# Editing a minibinder for a DnaJ domain-containing protein

The target is a DnaJ domain-containing protein from Eubacteriales.

Target sequence: MISDLKRKLRQLKKMEDQIRFFNSFISRNKQYIWDQYFSTKDIDDNSVKYNMKYLMELDRDKLKEVFEEYFIHVYYQLYKENGILTDSVYNIDLLTDLGLPPNADLESLKHKFRELAKLHHPDQGGDKDKFIDILNKYKILISDATERNSDN

Starting binder sequence: SEEEFYREYLRAYREGLRREREAEKRGPSAPLFAYIDGRAELGRIFVRARKEAGLSLEELRAGYARAIRDA

All structures and binding effects here are computer predictions, not measurements.

## Around the target's Phe67, Glu68 and Tyr75

Problem: In the starting design, the binder's Ile36 sits on helix 2, against the target's Lys8, Leu12 and Phe67. What does I36Y do?

Solution: Predicted binding is greatly reduced, and the starting design remains the running best. The variant cannot be placed reliably on the target. A plausible reading is that tyrosine's rigid ring and polar tip are a poor match for this largely hydrophobic spot.

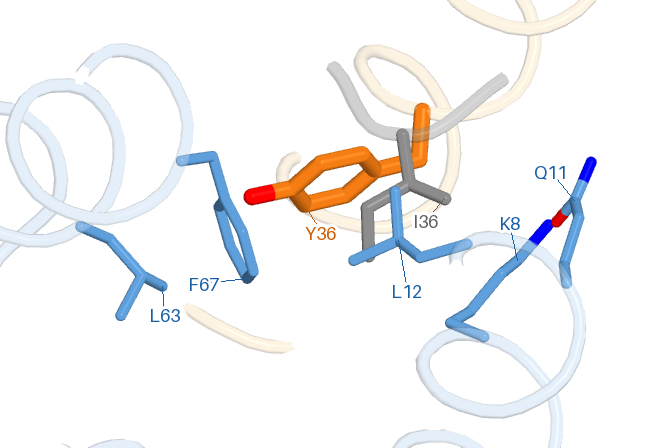
I36Y, with the old side chain in gray, the new one in orange and target residues, including Lys8, Leu12 and Phe67, in blue. These views use one predicted model apiece and draw its polar contacts as dashes; only those that persist from model to model count as bonds in the text.

Problem: On binder helix 3, Tyr64 rests against the target's Tyr75. How does Y64R fare?

Solution: This edit greatly improves predicted binding and joins the running best. The binder's Arg64 still lies against the target's Tyr75, so the partner alone does not explain the gain. Arginine may offer that ring a favorable cation–π interaction, the attraction between a positive charge and an aromatic face.

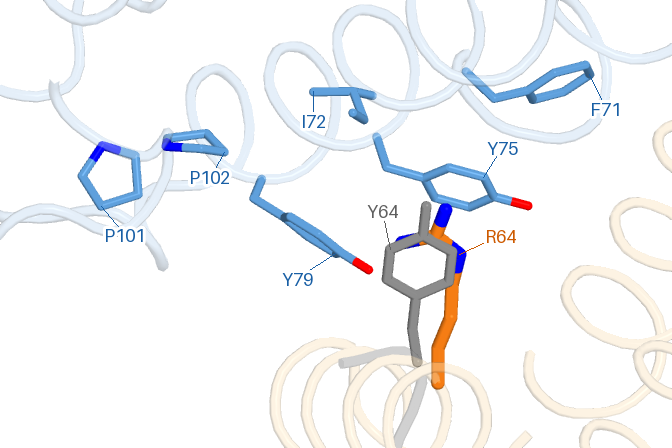
Y64R among the target's Phe71, Tyr75, Tyr79 and Pro102.

Problem: Gly38, on binder helix 2, has no consistent partner on the target. What happens when G38F adds an aromatic side chain?

Solution: Predicted binding is sharply reduced, and the edit is dropped. No dependable bound arrangement emerges, and target contacts do not explain why. Glycine often sits where helices approach closely, so the ring may crowd the binder's own fold.

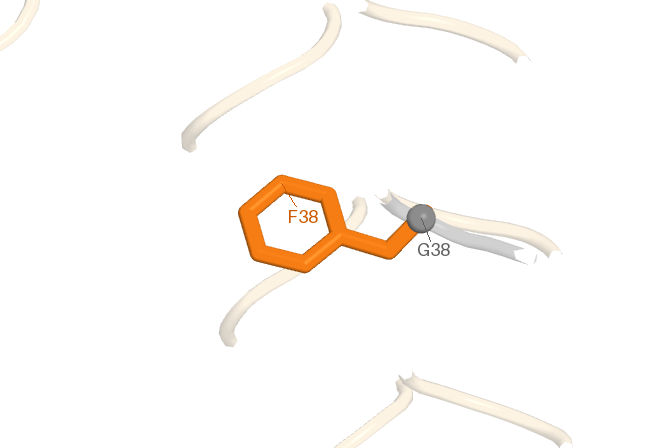
G38F on the binder, with no target residue near enough to be drawn.

Problem: Tyr13, on binder helix 1, only grazes the target's Glu68. What comes of Y13T, which puts a hydroxyl on a much shorter side chain?

Solution: The result is a large reduction in predicted binding, so the binder keeps Tyr13. The modelled complex becomes uncertain, which so faint a contact hardly accounts for. The full tyrosine side chain may help support the binder's shape.

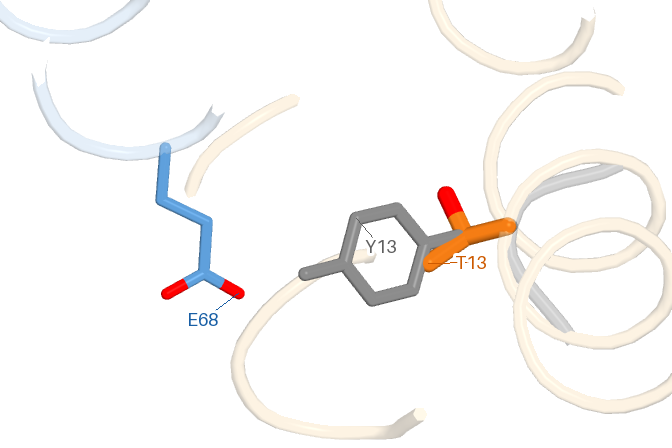
Y13T beside the target's Glu68.

## Along the binder's central helix

Problem: Toward the end of helix 2, the binder's Arg50 leans on the target's Phe22. What is the effect of reversing its charge with R50D?

Solution: Predicted binding is strongly reduced, and the arginine stays. The variant has no well-defined position on the target. Short, negative aspartate probably cannot cover an aromatic ring as the long, positive arginine can.

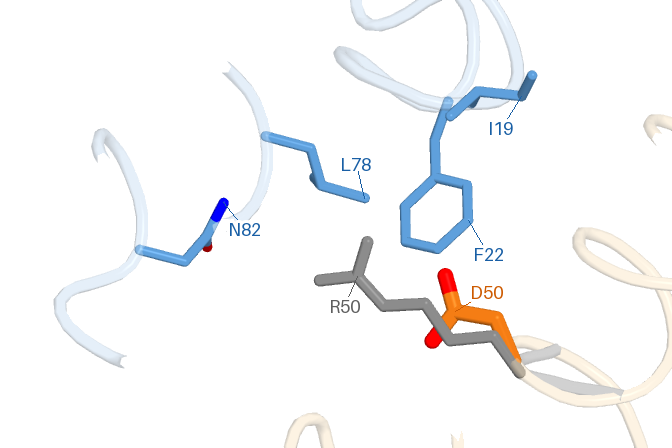
R50D with the target's Ile19, Phe22, Leu78 and Asn82.

Problem: The binder's Ile36 touches the target's positive Lys8 as well as its nonpolar Leu12 and Phe67. How does a negative side chain, I36E, do here?

Solution: It reduces predicted binding by a wide margin and is not kept. The prediction settles on no trustworthy complex. Burying a carboxylate beside hydrophobic residues likely costs more than any pairing with the lysine could repay, especially as the binder's Asp37 already supplies a salt bridge there.

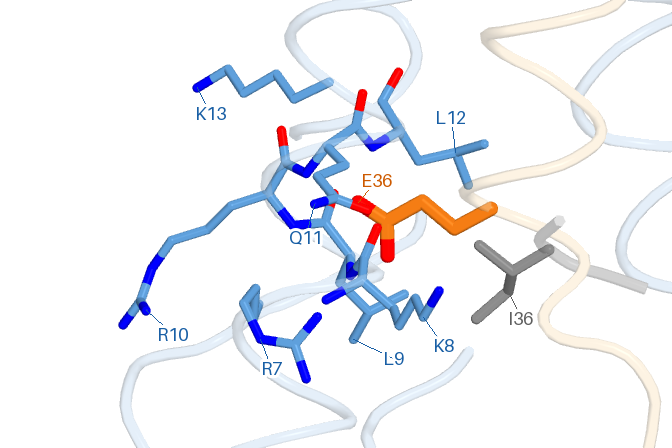
I36E alongside the target's Lys8, Gln11 and Leu12.

Problem: Arg39, in the middle of binder helix 2, forms a salt bridge with the target's Glu68 and lies against its Phe71. What does R39V change?

Solution: Predicted binding is heavily reduced, leaving the running best as it is. The binder's Val39 loses both partners and only brushes the target's Tyr75. Valine seems to lack both the reach and the charge that this site favors.

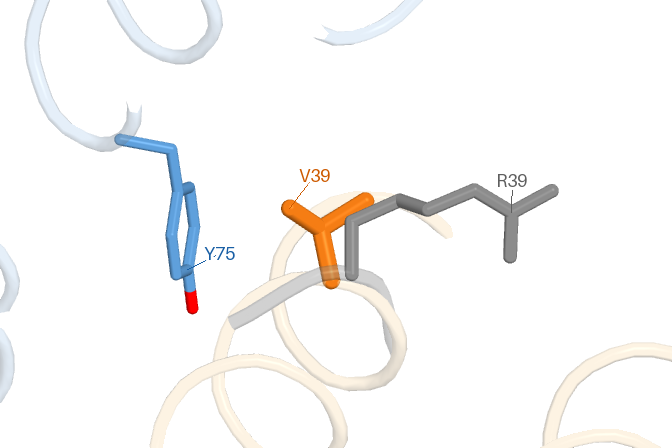
R39V near the target's Tyr75.

## The binder's flanking helices

Problem: From helix 3, the binder's Arg61 contacts the target's Tyr79 and Ile84 and makes a hydrogen bond to the backbone of that isoleucine. Where does R61L lead?

Solution: Predicted binding is reduced, and the edit is set aside. The binder's Leu61 still meets the target's Tyr79, but the links to Ile84 are gone and the binder shifts on the target. Leucine's side chain cannot donate a hydrogen bond, which suggests that this polar link helps hold helix 3 in place.

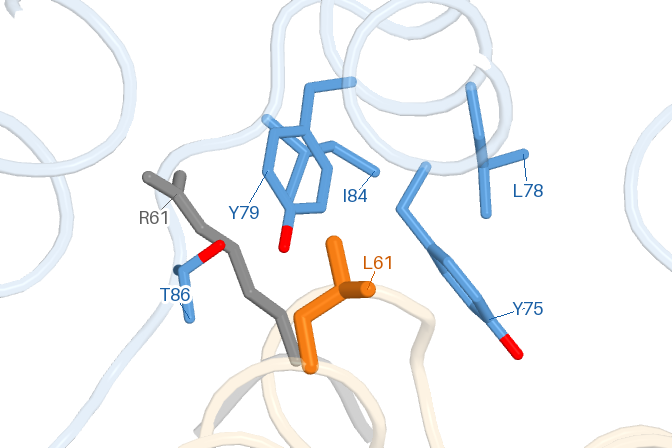
R61L with the target's Tyr75, Leu78, Tyr79 and Ile84.

Problem: This round returns to the binder's Tyr13 and its light touch on the target's Glu68. What if Y13F keeps the ring and removes only the hydroxyl?

Solution: Predicted binding is greatly reduced, so tyrosine is retained. No reliable placement is found for the variant. Taken with Y13T, this suggests that the hydroxyl matters and needs the ring to position it, although the target contacts reveal no clear role for it.

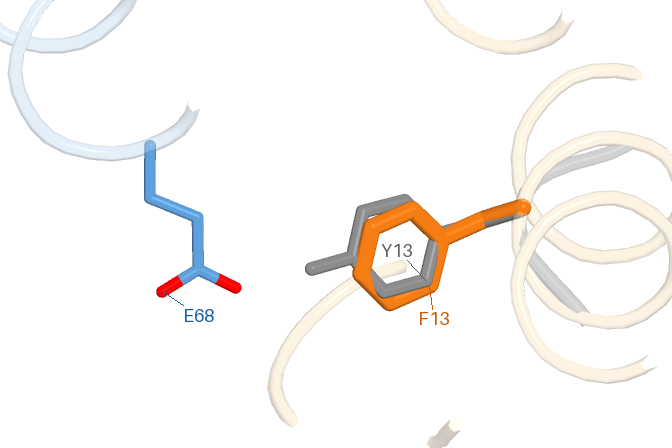
Y13F next to the target's Glu68.

Problem: Leu57, on binder helix 3, nestles among the target's Leu78, Asn82 and Ile84. How does the smaller side chain of L57V compare?

Solution: The edit brings a steep reduction in predicted binding and is discarded. How the variant would sit on the target is unclear. Valine may be too short to fill this space, and its branch next to the backbone also suits a helix less well.

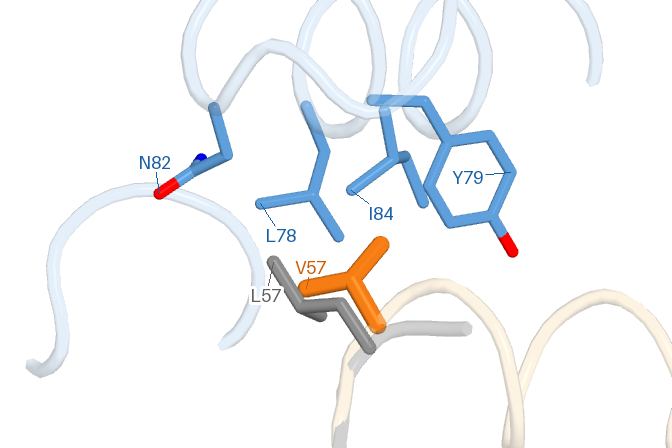
L57V among the target's Leu78, Tyr79, Asn82 and Ile84.

## Across the target from Met15 to Arg60

Problem: Gly43, on binder helix 2, makes only glancing contact with the target's Met15, Ile19 and Tyr75. What follows when G43L puts a hydrophobic side chain there?

Solution: Predicted binding is much reduced, and glycine keeps its place. The variant yields no convincing bound structure. The target probably comes so close to the helix here that a leucine would push the two surfaces apart.

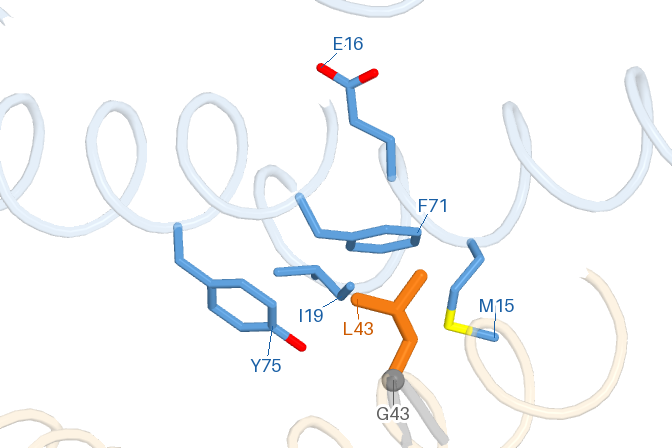
G43L facing the target's Met15, Ile19, Phe71 and Tyr75.

Problem: The next binder residue, Arg44, lies along the target's Met15. What does an aromatic replacement, R44Y, do?

Solution: It greatly reduces predicted binding, so the running best holds. The model is too uncertain to assign new contacts. Perhaps flexible arginine bends around the methionine in a way a stiff ring cannot, though the loss of charge could also matter.

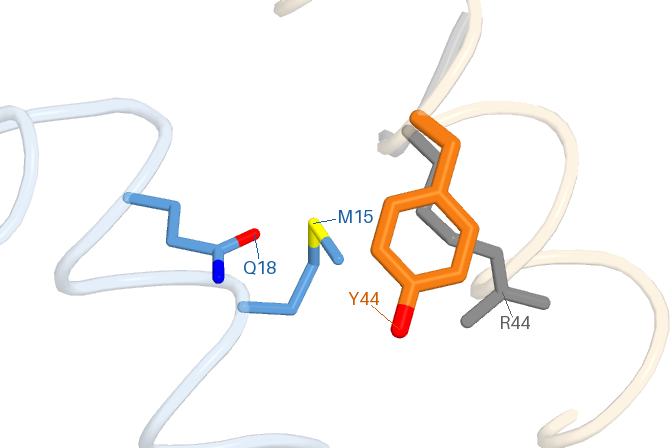
R44Y beside the target's Met15 and Gln18.

Problem: The binder's Arg39 pairs with the target's Glu68 and touches its Phe71. How does R39I, with a side chain one carbon larger than valine's, turn out?

Solution: Predicted binding is severely reduced, and arginine remains. This variant has no dependable docking position. Isoleucine and valine are both uncharged and branched near the backbone, so the two rounds together point toward a long, positive side chain here.

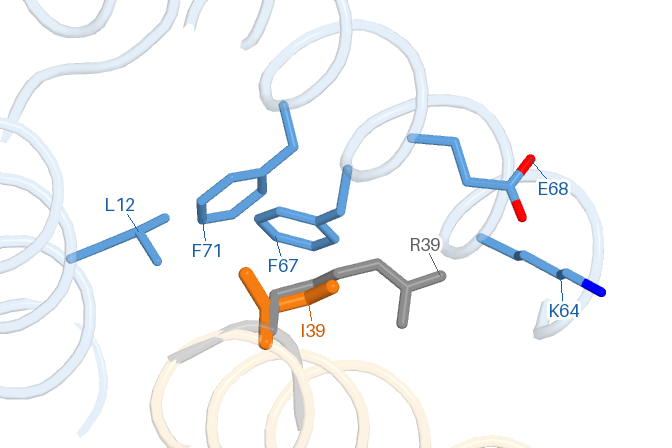
R39I with the target's Phe67, Glu68 and Phe71.

Problem: Glu24, on binder helix 1, sits against the target's Arg60 and forms a salt bridge with it. What happens when E24Q keeps the shape but removes the charge?

Solution: A large reduction in predicted binding follows, and the edit is left behind. The bound arrangement is no longer well defined. Because the two side chains are nearly the same size, the lost attraction to the target's arginine is the likeliest cause.

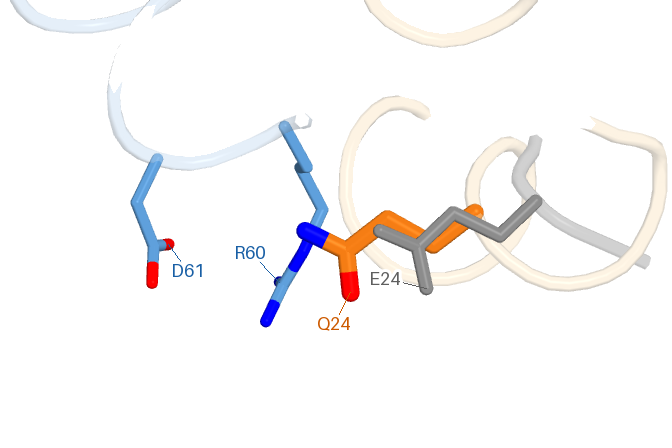
E24Q near the target's Arg60 and Asp61.

## The target's Leu12 patch and the binder's helix 3

Problem: Ala40, on binder helix 2, just reaches the target's Met15. What is the effect of enlarging it with A40L?

Solution: Predicted binding is improved, and the running best now carries Y64R+A40L. The binder's Leu40 fits against the target's Gln11, Leu12 and Met15. It appears to fill space that alanine leaves empty, burying more nonpolar surface. The contrast with G43L, one helical turn away, suggests that the available room varies sharply along this helix.

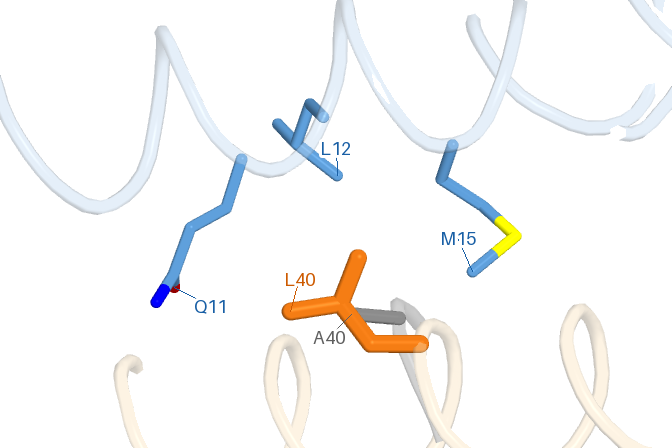
A40L with the target's Gln11, Leu12 and Met15.

Problem: On helix 3, the binder's Arg64 rests on the target's Tyr75. How does an aromatic ring, introduced by R64F, compare?

Solution: Predicted binding is reduced, so arginine is carried forward. The binder's Phe64 still touches the target's Tyr75, while far away the binder's Glu24 loses its close packing with the target's Arg60. Arginine has now done better than both tyrosine and phenylalanine, consistent with a benefit from positive charge at this position.

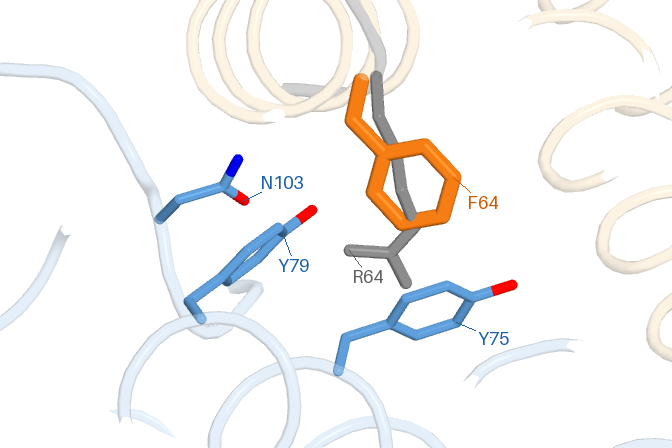
R64F alongside the target's Tyr75, Tyr79 and Asn103.

Problem: Glu58, also on binder helix 3, contacts the target's Ile84. What does shortening it by one carbon with E58D do?

Solution: Predicted binding is essentially unchanged, and the running best keeps glutamate. The binder's Asp58 touches the same isoleucine and carries the same charge, so the exact length seems to matter little here.

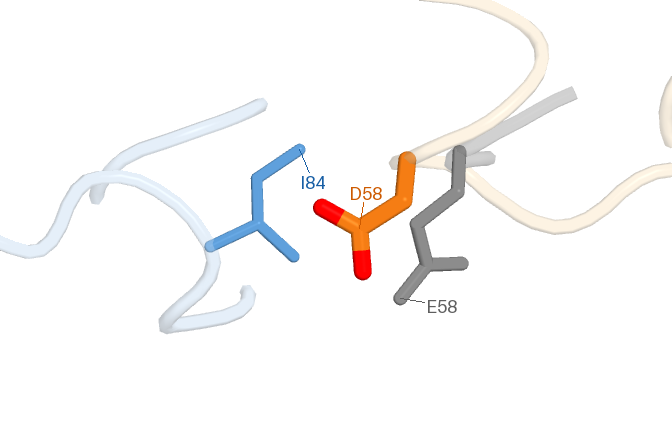
E58D next to the target's Ile84.

Problem: On helix 2, the binder's Ile36 meets the target's Lys8, Leu12 and Phe67. What comes of I36L, which moves the branch in the side chain without changing its size?

Solution: The edit improves predicted binding and enters the running best. The binder's Leu36 keeps those partners and also reaches the target's Phe71. Elsewhere, the binder's Glu20 gains close contact with the target's Lys64, and the binder's Tyr35 gains a hydrogen bond to the target's Glu68, while the binder's Glu24 loses its packing against the target's Arg60 but keeps the salt bridge. Leucine probably fits this hydrophobic patch better, without tyrosine's bulk or glutamate's charge.

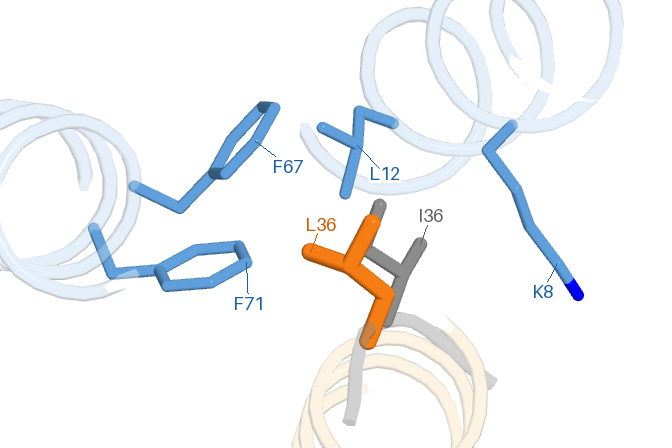
I36L among the target's Lys8, Leu12, Phe67 and Phe71.

## The interface as a whole

The best design in the series carries I36L+A40L+Y64R, and its predicted binding is greatly improved over the start.

Final binder sequence: SEEEFYREYLRAYREGLRREREAEKRGPSAPLFAYLDGRLELGRIFVRARKEAGLSLEELRAGRARAIRDA

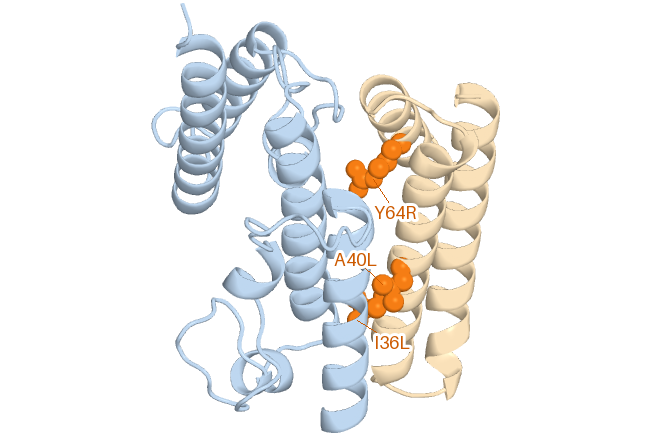
The final complex, with the target in pale blue, the binder in pale orange and the side chains that differ from the start as orange spheres.

The predictions favor a binder that lays nonpolar side chains from helix 2 across the target's Leu12, Met15, Phe67 and Phe71. Leucine is the best of the residues tried at binder positions 36 and 40. Around them, the modelled interface pairs opposite charges: the binder's Glu24 and Arg39 meet the target's Arg60 and Glu68. The binder's Glu20 and Asp37 also form salt bridges, though no round tests them.

Arginine is favored at binder positions 39, 50, 61 and 64, each beside a target aromatic ring, and at 44, beside the target's Met15. The binder's Leu57 appears to need its full length, whereas position 58 accepts either acidic residue.

For predicted binding, the things to avoid in the binder are tyrosine or negative charge at 36, bulky replacements for Gly38 and Gly43, removing the charge at 24 or at the arginine positions above, and trimming Tyr13. Those glycines and that tyrosine have little or no contact with the target, yet the predictions are highly sensitive to changing them.